Researcher: A tryptophan on a helix of our target, a palmitoyl-protein hydrolase, offers a broad ring to a binder, in a site that also holds nonpolar and acidic side chains.

The target is MTIQTSKSLLPHLEIETGDDITASVIWLHGLGASGHDFEPLVPELKLPADIGVRFIFPHAPDMPVTINNGYVMPAWYDILDASIDRKVDANQLRASASAVKQLIGREIERGIASDRIVIAGFSQGGAVGYEAALTYDKPLAGLMAMSTYFATVDSIQPSDANKALPIHIYHGSHDPIVPESLGQKAFHSVQKMGHTAEFSRYPMEHTLCWEQVQDIARQLSQWLPSPSSGN

The starting minibinder, our first baseline, is SEEGLTPEERVELMIARKLAMRMLRMGLDPEDEDIELEREFEFEINGRTRRVHATLRGGEVDVDLSDFTDDELRKMAIQLIR

Co-folded model of the target and the binder:
């Protein structure tokens, strides 16, 4: 008998900053990377000490990736075709989103208010981030979508709780892996769906730049205001 | 193994691994442990172009990061995200 769903949370790295932890950020890496990829970013955010944040960096499981000749690597879902419309394995994407939702639920069980939980994702992890955040059944703080696309836009069934989720999209203007046009398409889609959305572009390829790191820190401070400042 | 490393040591290890991957992706054939490659990488750190020399020898990368502060190394690692 196997009853392992709650015990089989994605393996992950946790880093805490600040004094009392009252918020969480779940940060999804890109294809072929690991949860360590964004670990160096945390100290660079320079968040105020009175905003205590637990950063959670899950590791994607190993699986074969079709567009990479079937090589096995960390991935959230298989990519079947890198054409402009991006053909992906939507069942795997939704399974990964379900695993991310289990992590969200665990943060709530640990005492973090759902509306102080941010989902962040880069590239493939961003596509999972859209599905997880928009379909979660409790209000979240926001979604940071970085160098990515909205793979499930045509099939997604957003929850009532997150139909107005704030979304910030970040993209390189010279990204040869995920063209900026896909980020722009995602931006227009979420605006049409009723989200408050912001789009930031940078003169870079498929990566993060320093200006973006500063913008991320600013956005986190806006979505996660100090709880003690109202005392 | 990253267990037991300081955060700073993990950043340096991450940089070394990502540079090694970039050197191998240049169509090189690591058929033999005697393979030795050298490459200079450029990074924009604090408004300046910084250069890092790396050597890949038998699957092991050697890079001197001693002239960089911890903040600079984190910025370098961030630029290696793909």
């Amino acid at each position: 008998m196997t009853i392992q769903t709650s015990k089989s949370l994605l393996p992950h790295l946790e880093i805490e900053t600040g004094d009392d932890i009252t918020a969480s950020v779940i940060w999804l890496h890109g294809l072929g990377a690991s949860g360590h990829d964004f670990e160096p970013l945390v100290p660079e955010l320079k968040l105020p000490a009175d905003i205590g944040v637990r950063f959670i960096f899950p590791h994607a499981p190993d699986m074969p990736v079709t567009i990479n000749n079937g090589y096995v690597m960390p991935a959230w879902y298989d990519i079947l075709d890198a054409s402009i419309d991006r053909k992906v394995d939507a069942n795997q994407l939704r399974a990964s989103a379900s695993a991310v939702k289990q992590l969200i639920g665990r943060e709530i069980e640990r005492g973090i208010a759902s509306d102080r939980i941010v989902i962040a994702g880069f590239s493939q992890g961003g596509a999972v981030g859209y599905e997880a955040a928009l379909t979660y059944d409790k209000p979240l703080a926001g979604l940071m979508a970085m160098s990515t696309y909205f793979a499930t836009v045509d099939s997604i069934q957003p929850s009532d709780a997150n139909k107005a989720l704030p979304i910030h999209i970040y993209h390189g203007s010279h990204d040869p892996i995920v063209p900026e046009s896909l980020g722009q398409k995602a931006f227009h889609s979420v605006q049409k769906m009723g989200h408050t959305a912001e789009f930031s572009r940078y003169p870079m390829e498929h990566t993060l730049c320093w200006e973006q790191v500063q913008d991320i820190a600013r956005q986190l401070s806006q979505w996660l205001p100090s709880p003690s400042s109202g005392n | 193994s990253e267990e037991g490393l300081t955060p700073e040591e993990r950043v340096e290890l991450m940089i070394a691994r990502k540079l090694a991957m970039r050197m191998l992706r240049m169509g090189l054939d690591p058929e033999d442990e005697d393979i030795e490659l050298e490459r200079e990488f450029e990074f924009e750190i604090n408004g300046r172009t910084r250069r890092v020399h790396a050597t890949l020898r038998g699957g092991e990368v050697d890079v001197d990061l001693s002239d960089f502060t911890d903040d600079e190394l984190r910025k370098m690692a961030i630029q290696l995200i793909r």

Modeller: All structures and binding effects here come from computation, with nothing measured.

Researcher: Take arginine 10 to lysine with isoleucine 78 to leucine. Arg10, in the binder's first helix, forms a salt bridge with target Glu39, and Ile78, in its second, rests on target Leu41 and Glu44. Does predicted affinity improve?

Modeller: No, it drops sharply. The pose shifts, Lys10 finds no steady partner, and Leu78 keeps only Leu41. The lost bridge or leucine's different branching could be responsible.

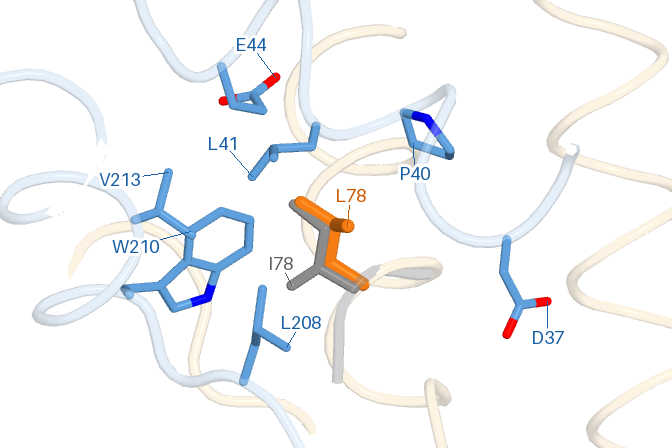
Isoleucine 78 to leucine near target Leu41 and Glu44, with the old side chain gray, the new one orange and target residues blue. These views use one predicted model apiece and draw its polar contacts as dashes; some don't hold up in repeat predictions, and the text doesn't count them.

Researcher: Would methionine 14 to lysine with isoleucine 35 to valine be preferred over the baseline? Met14, in the first helix, lies against target His36, Asp37 and Pro40, while loop residue Ile35 has no steady contact.

Modeller: No, the baseline is predicted to bind better. Lys14 hydrogen-bonds to the His36 backbone but leaves Asp37 and Pro40, and Val35 stays unengaged. A charged tip may cover this patch less well than methionine.

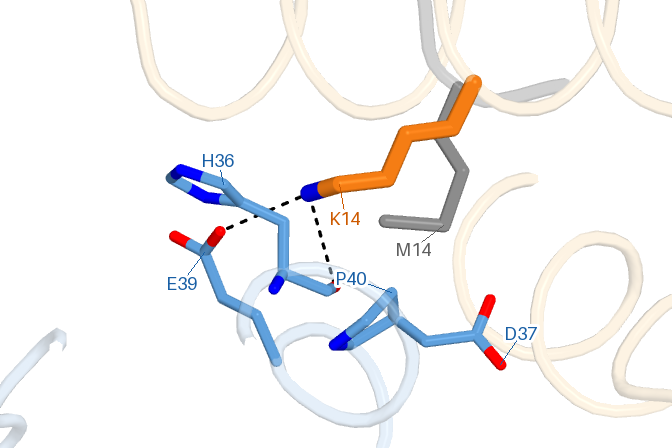
Methionine 14 to lysine beside target His36, Asp37 and Pro40.

Researcher: Does glutamate 2 to arginine with methionine 14 to tyrosine reduce predicted affinity? Glu2, in the binder's opening loop, hydrogen-bonds to target His36, which Met14 also touches.

Modeller: Yes, it reduces it. In a shifted pose, Arg2 only grazes His36, and Tyr14 bonds to the backbone of His36 and Asp37. Those bonds apparently cannot repay the losses, which include binder Lys18's salt bridge to Asp37.

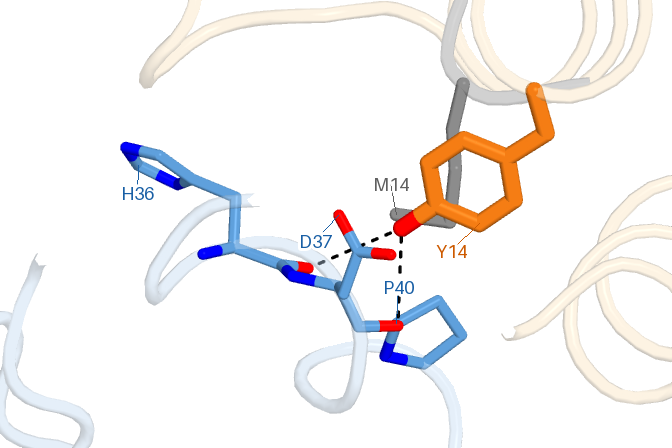
Methionine 14 to tyrosine near target His36, Asp37 and Pro40, with the old binder laid onto the new pose.

Researcher: Next come aspartate 71 to tyrosine and arginine 82 to asparagine. Asp71, in the second helix, sits near the like charge of target Glu44, and the terminal Arg82 brushes target Phe122, Ile177 and His206. Is affinity expected to improve?

Modeller: No, it is expected to drop. Tyr71 leans on Glu44, but binder Lys75 loses that contact, and Asn82 touches the target only lightly. Any relief from repulsion seems outweighed.

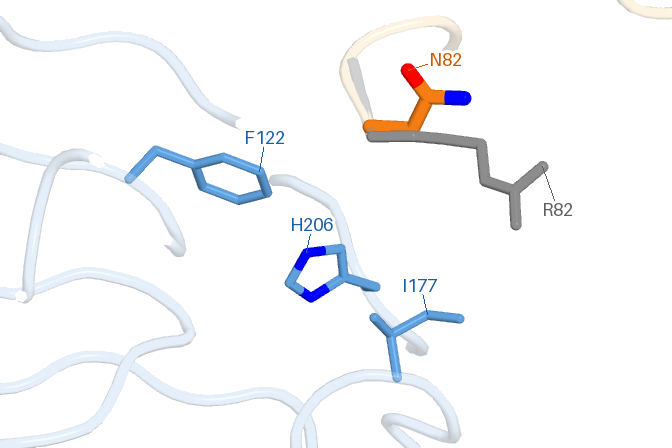
Arginine 82 to asparagine near target Phe122, Ile177 and His206.

Researcher: Would methionine 14 to phenylalanine with glutamine 79 to aspartate be preferred? Met14 covers the target's His36 patch, and Gln79, in the second helix, skims target Thr207 and Leu208.

Modeller: No, the baseline is predicted to bind far better. This design has no reliable placement, so its contacts cannot be read. A rigid ring at 14 or a charge at 79 might fit poorly.

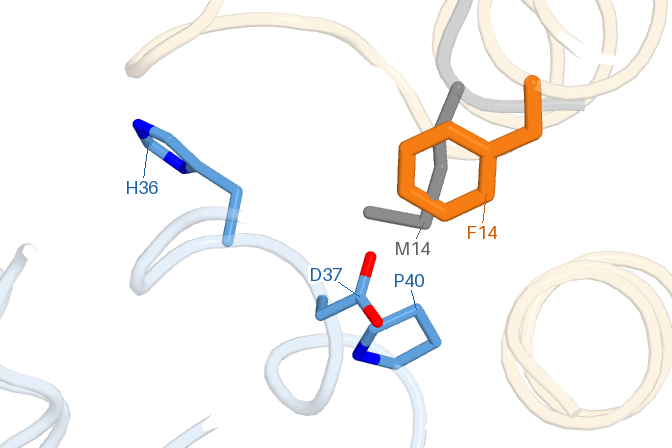
Methionine 14 to phenylalanine near target His36, Asp37 and Pro40, with the variant laid onto the earlier pose.

Researcher: Does alanine 77 to valine with glutamine 79 to threonine lower modelled affinity? Ala77, in the second helix, meets target Pro40, and Gln79 is just within reach of target Thr207.

Modeller: Yes, greatly. Val77 still meets Pro40 and Thr79's backbone bonds to Thr207, though binder Lys75 leaves target Glu44. Both new side chains branch close to the backbone, which may strain a helix.

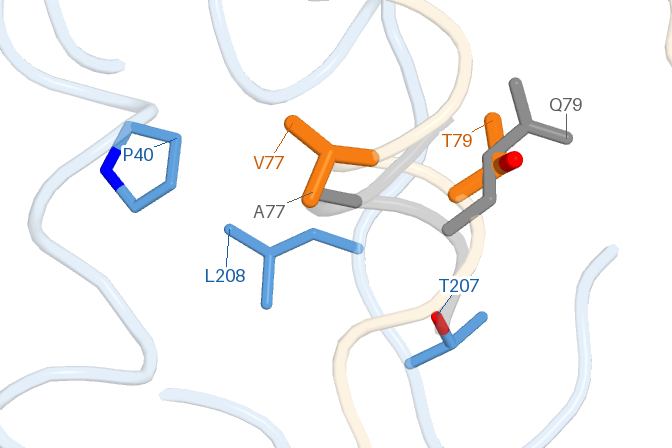
Alanine 77 to valine and glutamine 79 to threonine, with target Pro40, Thr207 and Leu208.

Researcher: Consider glutamate 8 to lysine with arginine 22 to glutamate, both in the first helix and without steady target contacts. Does predicted affinity improve?

Modeller: Yes, it improves, and this becomes the baseline. Neither new residue engages the target, but the pose shifts. Binder Glu2 gains a bond to target Ser34 and binder Met21 reaches target Leu31, while Met14 leaves Pro40 and Lys18 loses its bridge to Asp37. The effect appears indirect, perhaps through charge distribution along the helix.

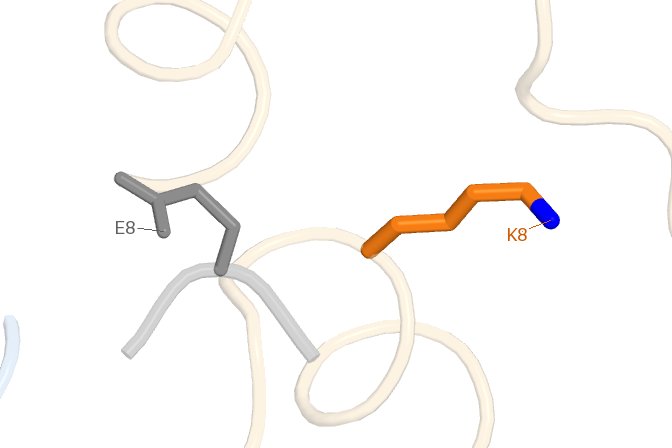
Glutamate 8 to lysine, with the old binder laid onto the new pose and no target residue close enough to draw.

Researcher: Would lysine 75 to tyrosine with isoleucine 81 to tyrosine beat this baseline? Lys75, in the second helix, now grazes target Glu44. Ile81, in the tail, nestles against target Phe38 and Leu208, its backbone bonded to Thr207.

Modeller: No, predicted binding is far weaker. Tyr75 contacts and hydrogen-bonds to target Trp210, and Tyr81 adds target Asp37 but loses the Thr207 bond. Binder Ala77 also leaves target Pro40, suggesting that the bulky rings unseat the helix.

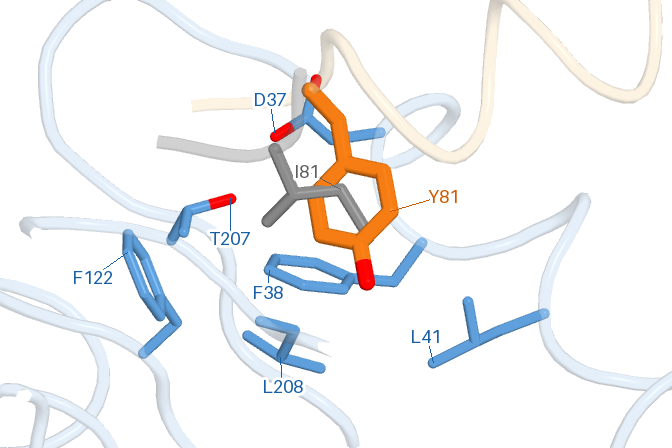
Isoleucine 81 to tyrosine among target Asp37, Phe38, Thr207 and Leu208.

Researcher: Does methionine 21 to asparagine with aspartate 71 to isoleucine reduce expected affinity? Met21, in the first helix, rests on target Leu31 and Met73, and Asp71 remains near target Glu44.

Modeller: Yes, it does. Asn21 scarcely reaches Leu31, and Ile71 has no steady partner. A short polar side chain probably leaves that nonpolar patch uncovered.

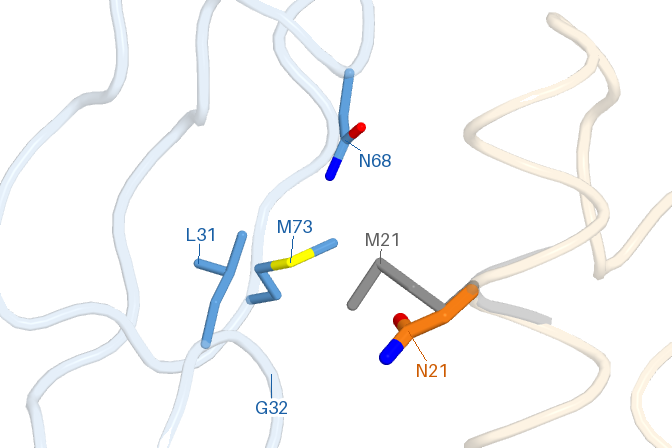
Methionine 21 to asparagine beside target Leu31 and Met73.

Researcher: Do arginine 74 to glutamate and lysine 75 to arginine improve predicted affinity? In the second helix, Arg74 lies on target Pro40 and Lys75 brushes target Glu44.

Modeller: No, it falls. Arg75 gains a salt bridge to Glu44 and contact with target Trp210, but Glu74 hardly touches Pro40. Lost packing, or extra negative charge facing an acidic helix, may cost more than those gains.

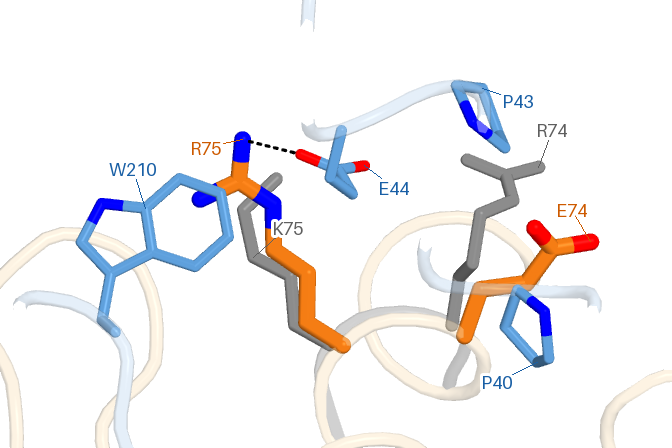
Arginine 74 to glutamate and lysine 75 to arginine, with target Pro40, Glu44 and Trp210.

Researcher: Would glutamate 2 to alanine with isoleucine 78 to leucine be preferred? Glu2 bonds to target Ser34 and touches His36, close to Asp37's like charge. Ile78 spans target Pro40, Leu41 and Glu44.

Modeller: No, the baseline is predicted to bind far better. Ala2 offers only a backbone bond to His36, Leu78 keeps just Leu41, and binder Gln79 loses a backbone bond to target Thr207. Grip seems to loosen at both ends of the binder.

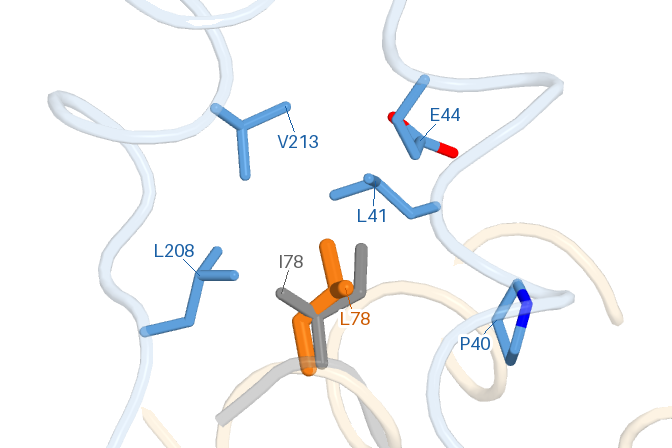
Isoleucine 78 to leucine beside target Pro40, Leu41 and Glu44.

Researcher: Does aspartate 71 to tyrosine with leucine 80 to asparagine reduce predicted affinity? Asp71 neighbours target Glu44, and Leu80, late in the second helix, skims target Thr207.

Modeller: Yes, by a wide margin. Tyr71 has no steady contact and Asn80 still skims Thr207, so the interface explains little. Leucine may help hold the binder's own fold together.

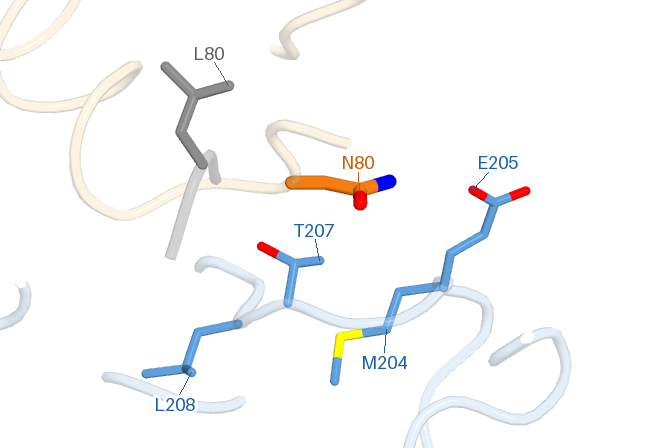
Leucine 80 to asparagine near target Thr207 and Leu208, with the old binder laid onto the new pose.

Researcher: Now take glutamate 3 to tyrosine and glutamate 31 to lysine. These binder loop residues lightly touch target His36 and target Tyr71, respectively. Does modelled affinity improve?

Modeller: No, it holds about steady, so the baseline stays. Each new side chain sits more fully against its partner, but such peripheral contacts may be too exposed to add much.

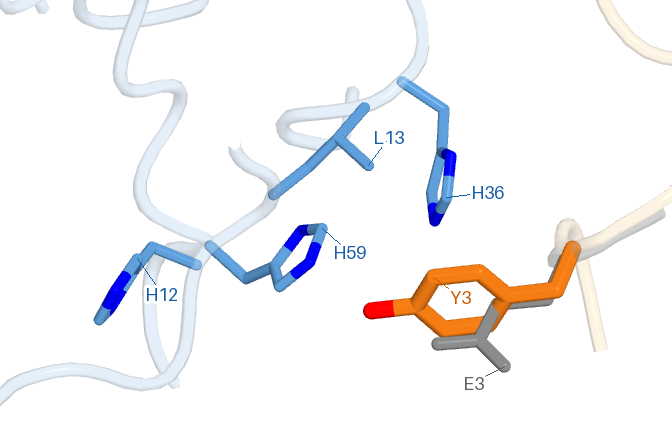
Glutamate 3 to tyrosine near target Leu13 and His36.

Researcher: Would glutamate 2 to glutamine with isoleucine 78 to alanine be preferred? Glu2 engages target Ser34 and His36, and Ile78 covers target Pro40, Leu41 and Glu44.

Modeller: No, the baseline is far ahead in predicted binding, and this design finds no dependable pose. Alanine would plausibly leave a gap over Leu41, though the lost charge at 2 could also matter.

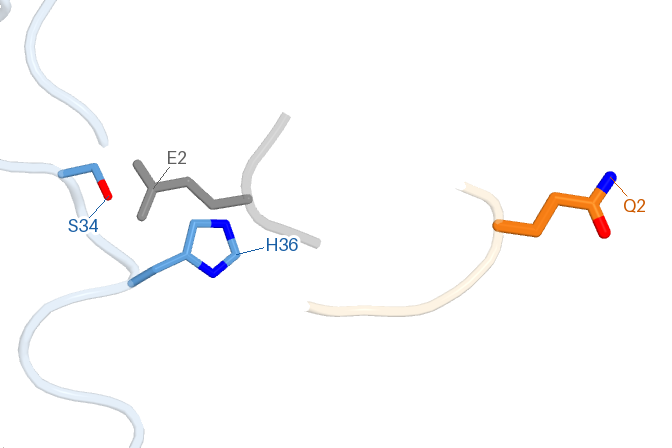
Glutamate 2 to glutamine near target Ser34 and His36, with the variant laid onto the earlier pose.

Researcher: Does lysine 75 to arginine with isoleucine 78 to leucine weaken predicted binding? Lys75 grazes target Glu44, which Ile78 touches along with Pro40 and Leu41.

Modeller: Yes, it weakens it. Arg75 reaches target Trp210, while Leu78 keeps Pro40 and Leu41 but not Glu44. Every design with leucine here loses that contact and fares worse, hinting that isoleucine's shape matters, although the substitution never appears alone.

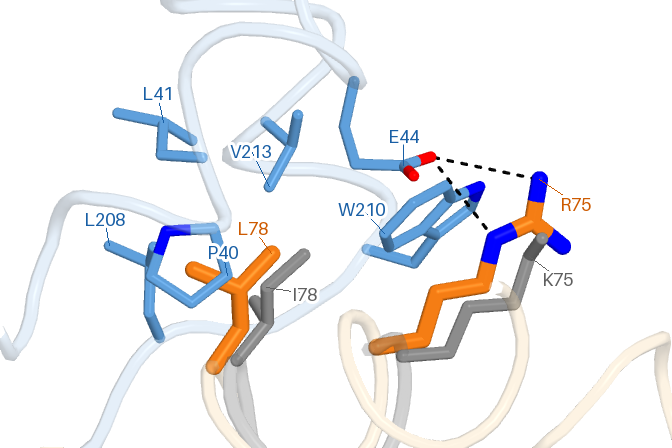
Lysine 75 to arginine and isoleucine 78 to leucine, with target Pro40, Leu41, Glu44 and Trp210.

Researcher: Do arginine 25 to leucine and isoleucine 81 to proline improve expected affinity? Arg25, in the first helix, contacts target Ile177, and Ile81 meets target Phe38, Leu208 and Thr207.

Modeller: No, it is about level, and the baseline stands. Leu25 only brushes target Asn68 and Ile177. Pro81 gives up the backbone bond but fits against target Phe38, Phe122 and Thr207, so a compact nonpolar ring seems tolerable.

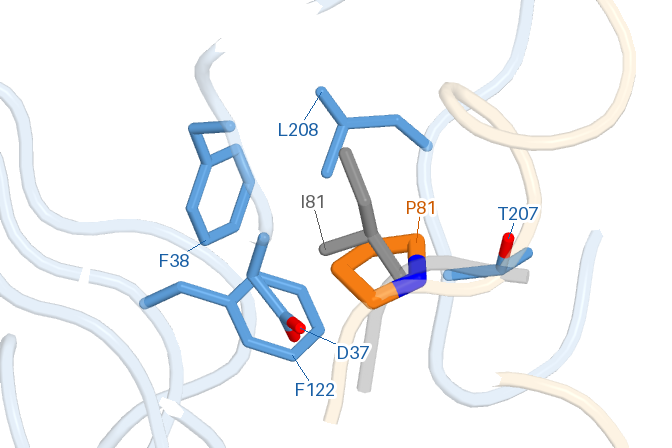
Isoleucine 81 to proline among target Phe38, Phe122 and Thr207.

Researcher: Would lysine 18 to valine with phenylalanine 43 to valine be preferred? Lys18, in the first helix, is at the edge of target His206, and Phe43, in a binder strand, has no steady contact.

Modeller: Yes, it is predicted to bind better and becomes the baseline. Neither valine engages the target steadily. However, binder Arg17 gains target Ala33, and the binder's own Glu44, next to Val43, now lies against target Trp210 and bonds to it through its backbone. Some contacts fade, including binder Ala77 with target Pro40. The smaller side chains may let the binder settle differently.

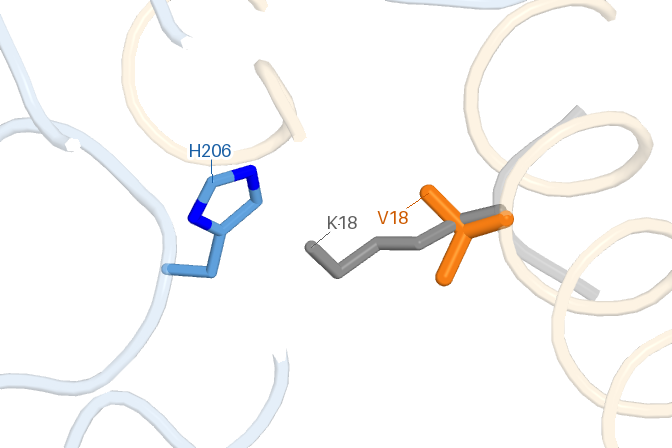
Lysine 18 to valine near target His206.

Researcher: Does glutamate 2 to tyrosine with isoleucine 81 to arginine reduce predicted affinity? Glu2 still engages target Ser34 and His36. Ile81 now sits among target Asp37, Phe38, Phe122 and Leu208, its backbone bonded to Thr207.

Modeller: Yes, it reduces it. Tyr2 keeps His36 but loses Ser34. Arg81 forms a salt bridge with Asp37, yet gives up Leu208 and the Thr207 bond, and binder Lys75 loses a bridge to target Glu44. A long charged side chain may suit this largely nonpolar recess poorly.

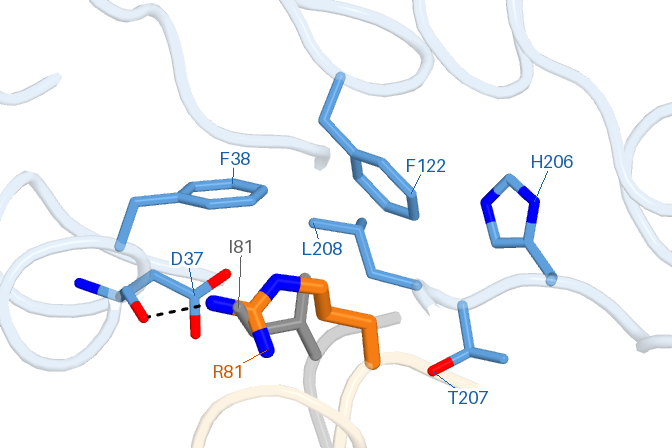
Isoleucine 81 to arginine among target Asp37, Phe38, Phe122 and Leu208.

Researcher: Which design comes out best overall?

Modeller: The one carrying glutamate 8 to lysine, arginine 22 to glutamate, lysine 18 to valine and phenylalanine 43 to valine. It is predicted to bind far better than the start, with a confidently modelled interface.

Its sequence is SEEGLTPKERVELMIARVLAMEMLRMGLDPEDEDIELEREFEVEINGRTRRVHATLRGGEVDVDLSDFTDDELRKMAIQLIR

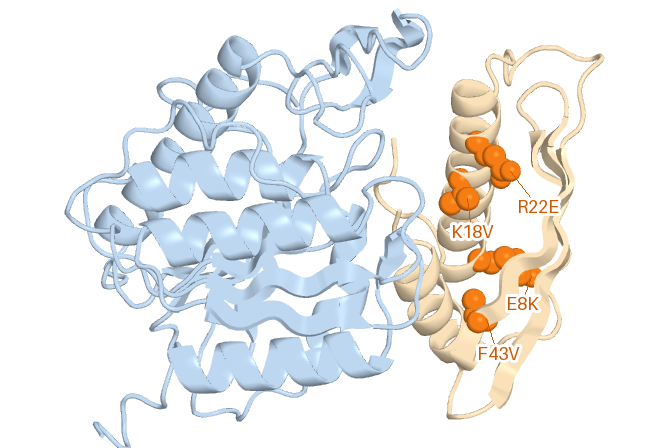
The final complex, with the target pale blue, the binder pale orange and side chains that differ from the start as orange spheres.

Researcher: What does this target want from a binder?

Modeller: The predictions favor isoleucine at binder position 78, against target Pro40, Leu41 and Trp210, and a compact nonpolar residue at 81, by target Phe38 and Phe122. Binder Lys75, Gln79 and Glu44 also gather around Trp210, with Lys75 pairing with the target's Glu44. Elsewhere they favor binder Met21 over target Leu31 and Met73, and binder Glu2 bonding to target Ser34. The binder's Arg17 pairs with target Asp37, and its Leu24, Asp29 and Pro30 meet target Tyr71.

Since substitutions come in pairs, individual blame is uncertain. Still, the predictions argue against leucine or alanine at 78, tyrosine or arginine at 81, a polar residue at 21 or 80, and replacing Glu2 or Met14. Removing Asp71's apparent repulsion never yields a better design, and a new salt bridge guarantees nothing. The modelled gains come from keeping the main contact residues and changing positions that make little or no contact themselves.